Mutations in a minibinder against a Burkholderiaceae surface-adhesin protein E-like domain

Target, a surface-adhesin protein E-like domain-containing protein from a Burkholderiaceae bacterium (possibly one domain of it): MDLREVNVFVLSNYVFQTSSGEKSVLVRQRLDCNRGRYKILAFKSFSKTNAKGNMIISNGVSKGWLYIAPRTPDSILQKIVCSG

Starting minibinder, 63 residues: MSDDEGRYYLILRMRDPDGKPGMETTFIVPFPNKASAERVARTVRREFPDVEPEAVSSPADLA

Predicted structure:
Amino acid sequence: MDLREVNVFVLSNYVFQTSSGEKSVLVRQRLDCNRGRYKILAFKSFSKTNAKGNMIISNGVSKGWLYIAPRTPDSILQKIVCSG
Amino acid sequence: MSDDEGRYYLILRMRDPDGKPGMETTFIVPFPNKASAERVARTVRREFPDVEPEAVSSPADLA
Repeated sequence: MDLREVNVFVLSNYVFQTSSGEKSVLVRQRLDCNRGRYKILAFKSFSKTNAKGNMIISNGVSKGWLYIAPRTPDSILQKIVCSG
Repeated sequence: MSDDEGRYYLILRMRDPDGKPGMETTFIVPFPNKASAERVARTVRREFPDVEPEAVSSPADLA
């Protein structure tokens, strides 16, 4: 596996469901270590935590590259997975 | 079937330190083998105290 780009899944759990009934979101990202940026490849939301229950939204359209901002969870992820 | 040469994952559970208790973020990162995932997990435990790492053979173990 090339350390230049890394596939990562991001799971977010909400304490309270959203107005659309969502309690979790699973996002597939492609992290570009060399340029400090990522691309969202897929997004799915679910009615229960941990990507359980009914899938409410599913979107697989890439939105282009987003640059990692400092002091964000993605910046911590970059430090952990890109430093090898 | 599953051995040290199989695919492994590093689970990184992060707390939101800004006081937004309404969402928790977990990263699920693939690694080529168990040894590499565990090596990074040990580094995370030492260097990133607000991140809880766990090396697993299947992400389903998170649910």

The site has two parts. A target strand running through Phe9, Leu11 and Asn13 pairs with the binder's second strand by backbone hydrogen bonds. Beside it, target helix residues Pro73, Ile76, Leu77, Ile80 and Val81 offer a hydrophobic surface, met by binder Leu12, Met14, Phe27, Val29, Val44 and Phe48. All structures and binding changes described here are computed predictions, not measurements. Each trial is compared with the reference, the best design up to that point, and its mutations are carried forward only if they improve on it.

Trial 1. Once binder isoleucine 28 is changed to valine, the predicted interaction is about as strong as in the reference. This second-strand residue keeps its backbone hydrogen bond with target Phe9, but the shorter side chain no longer packs against that ring, and binder Pro30 loses contact with target Asn7. Both contacts appear dispensable while the strands remain paired.

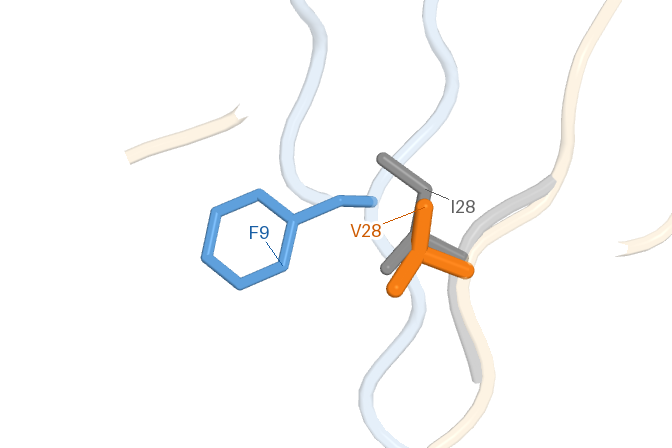
Isoleucine 28 to valine beside target Phe9, with the old side chain gray, the new one orange and the target blue, as in all close-ups. In every panel, a dashed line is a polar contact in that particular model; only those that persist from model to model count as bonds in the text.

Trial 2. The model indicates that proline 30 to glutamine leaves the interface about as strong as before. Proline, late in the binder's second strand, only rests against target Asn7. Glutamine, which has the backbone NH that proline lacks, keeps that contact and adds backbone and side-chain hydrogen bonding to Asn7. The gain may be offset by the cost of taking these groups out of water.

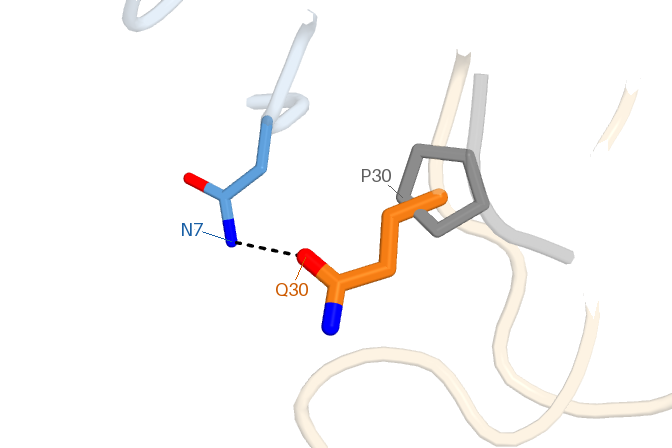
Proline 30 to glutamine, with target Asn7.

Trial 3. With methionine 23 to phenylalanine and phenylalanine 27 to leucine, predicted binding is reduced. Both lie in the binder's second strand. Phe23 retains target Tyr14 but loses Ser12, while Leu27 reaches target Val10 and Leu77 but no longer Val8 or Pro73. Binder Thr25 picks up Pro73, and Pro30 leaves target Asn7. Leucine may be too small to span the target's strand and helix as the ring does, although the two mutations cannot be separated.

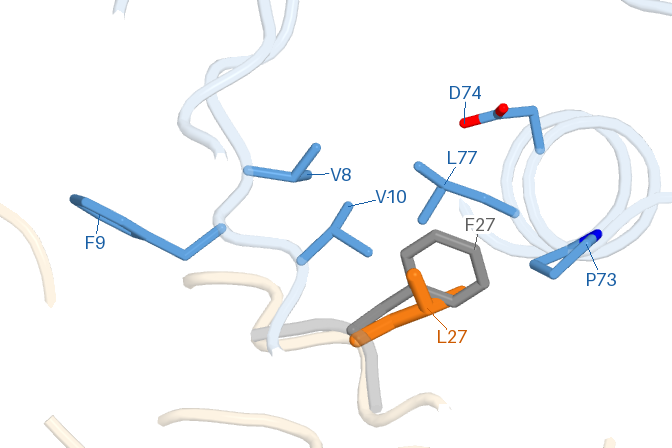
Phenylalanine 27 to leucine among target Val8, Val10, Pro73 and Leu77.

Trial 4. For methionine 23 to alanine, the computed effect on binding is negligible. The methionine's packing on target Ser12 and Tyr14 gives way to grazing contact with Asn13 and Val15, and binder Gly22 loses its backbone hydrogen bond with target Val15. A long side chain seems unnecessary here.

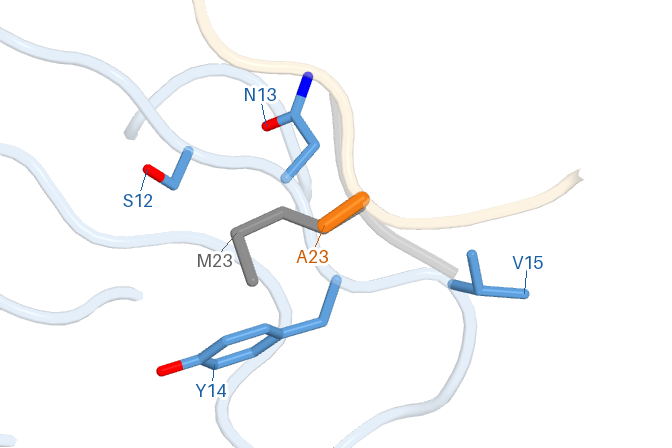
Methionine 23 to alanine, with target Ser12, Asn13, Tyr14 and Val15.

Trial 5. After glycine 22 is changed to methionine, the predicted affinity is much lower. This loop residue, just before the binder's second strand, keeps its backbone hydrogen bond with target Val15, but the whole pose shifts. Binder Phe27 loses target Val8 and Pro73, binder Leu12 moves from Ile80 to Ile76, and binder Leu10 takes up Ile80. A new hydrogen bond from binder Thr25 to target Ser12 does not compensate. The loop probably needs glycine's small size or backbone freedom.

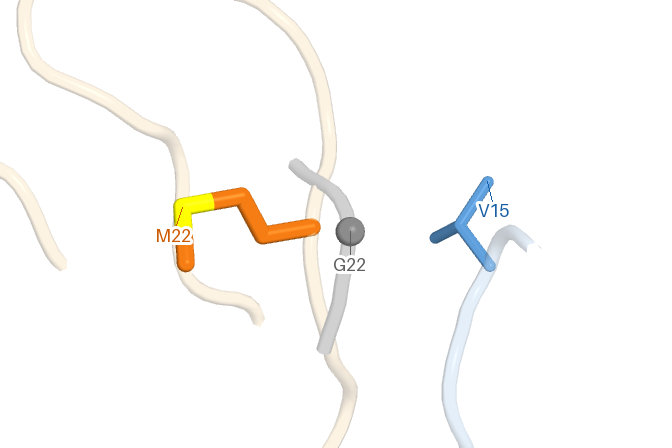
Glycine 22 to methionine beside target Val15.

Trial 6. As a result of threonine 25 to valine and alanine 63 to isoleucine, predicted affinity rises. In the binder's second strand, valine replaces a hydroxyl with a methyl group and adds target Pro73 to its light contacts with Val10, Leu11 and Ser12. At the C terminus, alanine only grazes target Lys52, whereas isoleucine packs on target Phe9 and Leu26. Both put nonpolar groups near nonpolar surface, and either or both may account for the gain. This design becomes the reference.

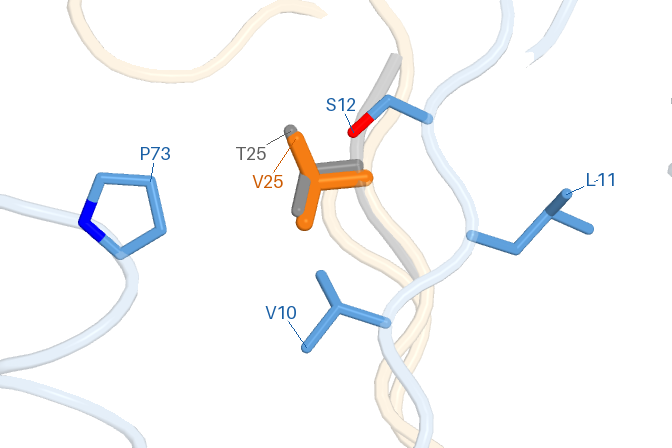
Threonine 25 to valine, with target Val10, Leu11, Ser12 and Pro73.

Trial 7. Once leucine 12 is changed to methionine and methionine 14 to glutamine, the modelled interaction is weakened. Both sit in the binder's first strand, facing the target helix. Met12 still packs on target Ile80, but Gln14 only brushes Pro73 and Ile76, which the methionine covered. Binder Phe27 also loses target Val8, while Thr26 gains Leu11. A polar amide against this hydrophobic patch is a plausible cause, though neither mutation is tested alone.

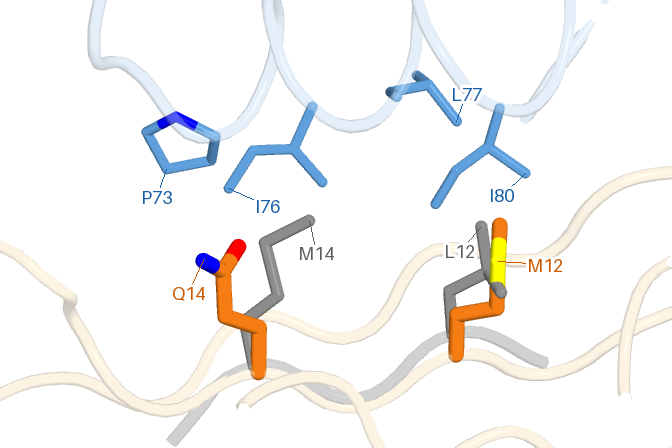
Leucine 12 to methionine and methionine 14 to glutamine, with target Pro73, Ile76, Leu77 and Ile80.

Trial 8. According to the model, aspartate 3 to serine leaves binding essentially unchanged. Neither residue makes a lasting contact with the target from the binder's N-terminal loop, so the charge there seems to matter little.

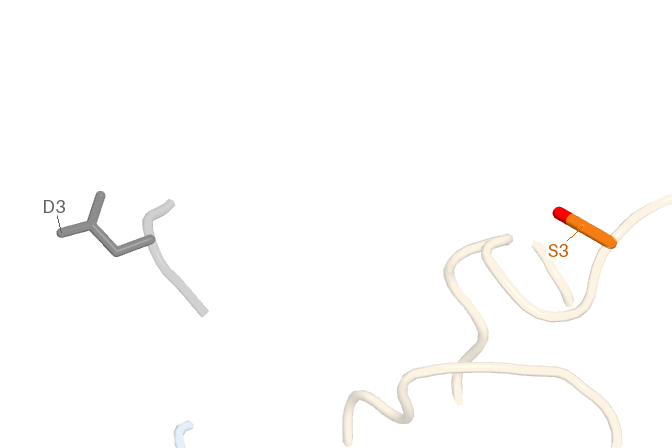
Aspartate 3 to serine, with the old binder laid onto the new pose and no target residue near enough to draw.

Trial 9. With phenylalanine 27 to methionine and phenylalanine 48 to leucine, predicted binding is reduced. Binder Met27 keeps target Val10, Pro73 and Leu77 but loses Val8. Leu48, in the loop after the binder's helix, keeps target Ile80 but gives up Ile76 and Lys79. Binder Thr26 gains contact with target Leu11. Each replacement covers less surface than its ring did, and either could explain the decline.

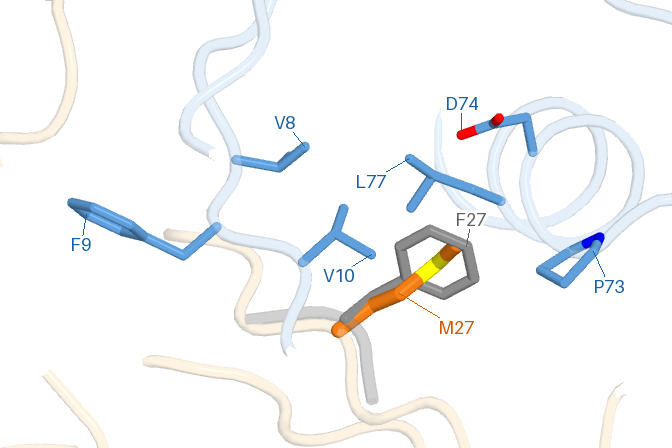
Phenylalanine 27 to methionine among target Val8, Val10, Pro73 and Leu77.

Trial 10. For valine 25 to histidine and phenylalanine 48 to tryptophan, the computed effect on binding is neutral. Binder His25 hydrogen-bonds to target Ser12 and packs on Pro73, where valine made only light contact. Trp48 covers target Ile76, Lys79 and Ile80, as phenylalanine did. Binder Pro17 gains target Thr72 and Ile76, while Val29 loses Val8. There seems to be room for larger rings at both positions, though opposing effects could be cancelling.

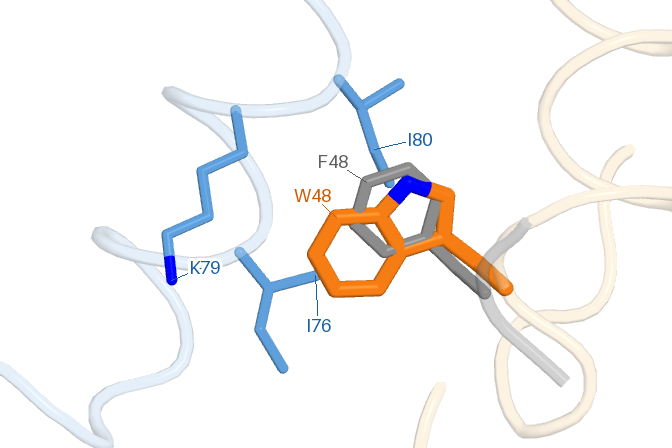
Phenylalanine 48 to tryptophan, with target Ile76, Lys79 and Ile80.

Trial 11. After aspartate 18 is changed to serine and proline 30 to glutamate, the expected affinity is about the same. Binder loop position 18 has no steady contact with the target in either form. Glu30 gives up target Val6, keeps Asn7 and adds backbone and side-chain hydrogen bonding to it, while binder Val51 gains target Ile80. As with glutamine, extra hydrogen bonds at this end of the strand bring no evident benefit.

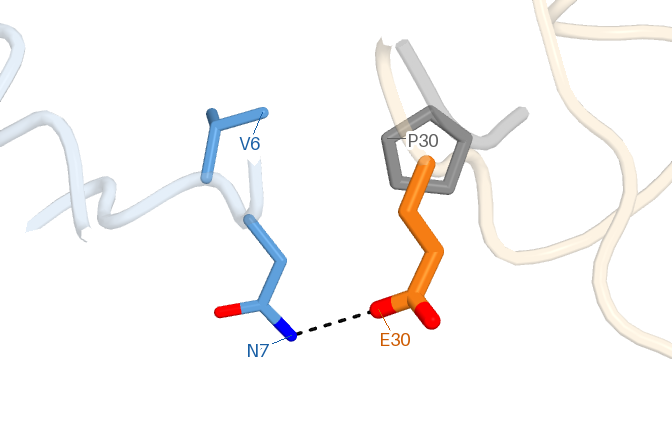
Proline 30 to glutamate, with target Val6 and Asn7.

Trial 12. As a result of glutamate 24 to aspartate, predicted affinity is neither gained nor lost. In the reference, this second-strand glutamate binds target Asn13 through both backbone and side-chain hydrogen bonding. The shorter aspartate loses both and merely grazes Leu11, Ser12 and Asn13. The remaining strand pairing may be enough to hold the binder in place.

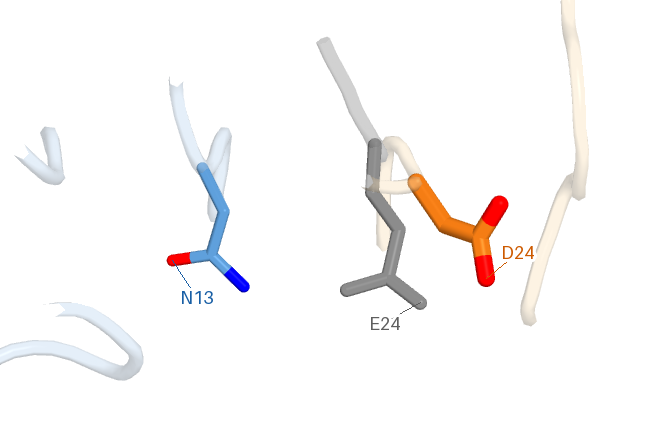
Glutamate 24 to aspartate beside target Asn13.

Trial 13. Once arginine 15 is changed to phenylalanine, the predicted interaction is strengthened. The arginine, in the binder's first strand, has no steady target contact, whereas the ring lightly touches target Val15. Binder Asp16 gains target Pro73, and Phe48 loses Ile76. A nonpolar ring should suit a valine neighbor better than a charged group does, but such small contact changes explain the gain only in part. This design becomes the reference.

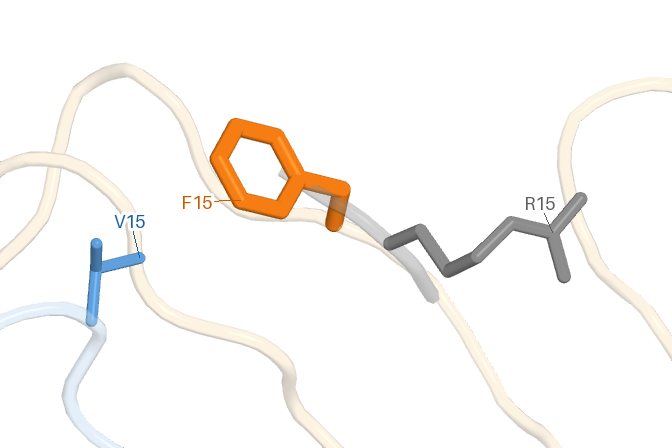
Arginine 15 to phenylalanine, with target Val15.

Trial 14. The model suggests that serine 2 to proline leaves the interface intact. Like position 3, this part of the binder's N-terminal loop has no persistent contact with the target before or after, so stiffening it appears to be of little consequence.

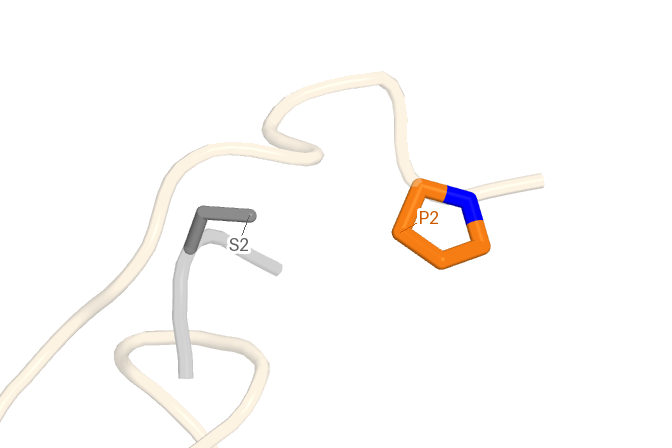
Serine 2 to proline, with the old binder laid onto the new pose and no target residue within drawing range.

Trial 15. With valine 44 to glycine, predicted binding is greatly reduced. Valine packs on target Ile80 from the binder's helix, and glycine hardly reaches it. Other contacts rearrange: binder Val40 meets Ile80, Leu12 meets target Leu77 and Phe27 meets Asp74, while Val25 loses Pro73. Removing the side chain probably leaves a gap in the hydrophobic cluster around Ile80, and glycine may also destabilize the helix.

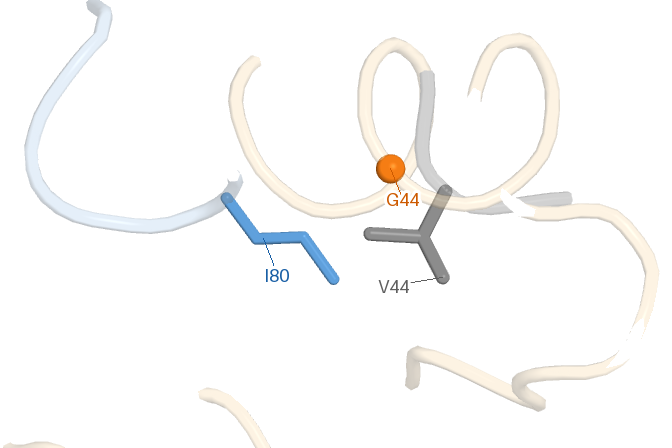
Valine 44 to glycine beside target Ile80.

Trial 16. For methionine 23 to alanine, made on the current reference, the computed effect on binding is favorable. Alanine packs on target Tyr14, as the methionine did, while binder Glu24 loses its side-chain hydrogen bond with target Asn13. The same mutation was neutral in trial 4, before Val25, Ile63 and Phe15 were present, and there it lost both Tyr14 and the bond from binder Gly22 to target Val15. Here both survive, so the small side chain may fit this background better, though no added contact explains the gain. This design becomes the reference.

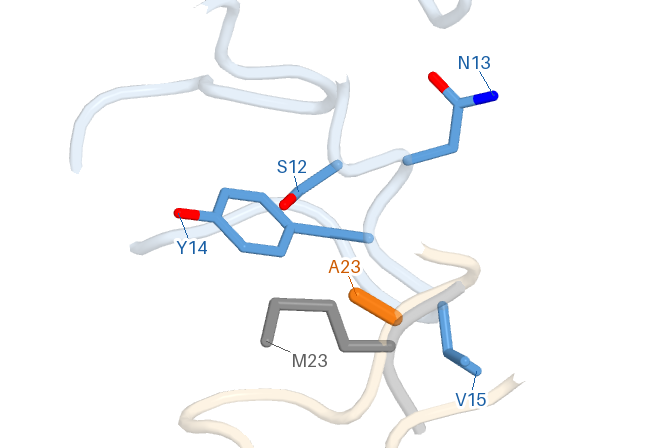
Methionine 23 to alanine, with target Ser12, Asn13, Tyr14 and Val15.

Trial 17. After glutamate 24 is changed to arginine and phenylalanine 27 to tyrosine, the predicted affinity is lower. Binder Arg24 loses the backbone hydrogen bond with target Asn13 and only skims Leu11. Tyr27 retains the phenylalanine's packing and adds hydrogen bonds to the backbone and side chain of target Asp74. Binder Met14 gains target Leu77 and Phe48 regains Ile76, but binder Phe15 leaves target Val15, and Pro21 leaves Tyr14 and Phe16. Because aspartate at position 24 lost the Asn13 bond without penalty, the wider loosening of this end, or the cost of burying a hydroxyl, is a likelier cause. Neither mutation can be singled out.

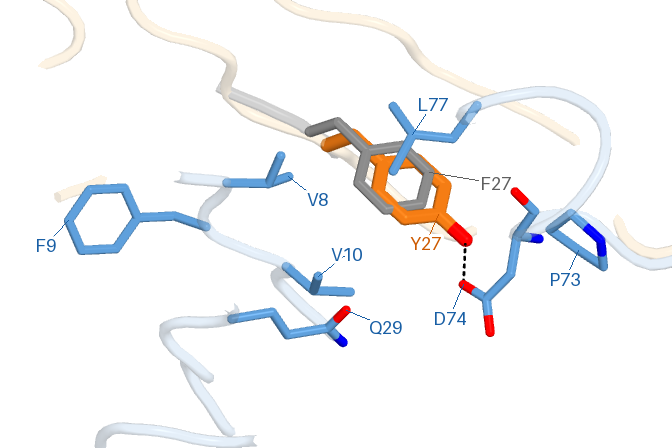
Phenylalanine 27 to tyrosine, with target Val8, Val10, Pro73, Asp74 and Leu77.

The best design is that of trial 16, which carries Phe15, Ala23, Val25 and Ile63. It is predicted to bind far better than the starting design, with a confidently modelled interface.

Final sequence: MSDDEGRYYLILRMFDPDGKPGAEVTFIVPFPNKASAERVARTVRREFPDVEPEAVSSPADLI

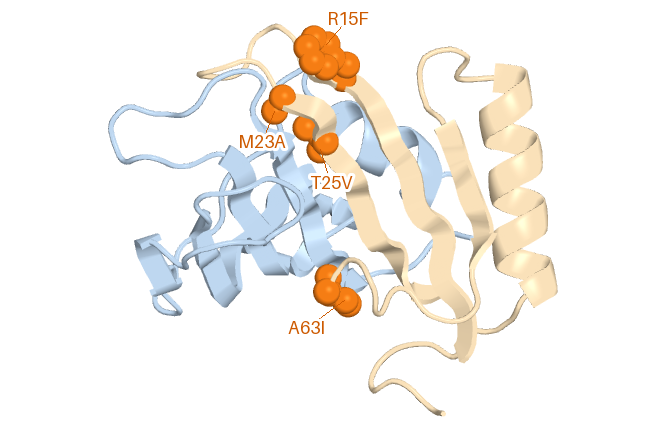
The final complex, with the target pale blue, the binder pale orange and the side chains that differ from the start as orange spheres.

The predictions favor a binder that pairs a strand with the target's and covers the neighboring helix with hydrophobic side chains. Binder positions 22, 24, 26 and 28 supply backbone hydrogen bonds to target Val15, Asn13, Leu11 and Phe9. The clearest needs are glycine at 22 and a nonpolar side chain such as valine at 44, against target Ile80. Paired mutations suggest keeping phenylalanine at 27 to bridge target Val8, Val10, Pro73 and Leu77, an aromatic ring at 48, and leucine and methionine at 12 and 14.

At the margins, the predictions favor phenylalanine at binder position 15 near target Val15, valine at 25 together with isoleucine at 63 and, with those in place, alanine at 23. Positions 2, 3, 18, 28 and 30 tolerate the changes tried, and added hydrogen bonds to target Asn7, Ser12 or Asp74 accompany no predicted improvement. The changes to avoid are bulk at 22, loss of the side chain at 44 and, less certainly, smaller or more polar residues at 14, 27 and 48.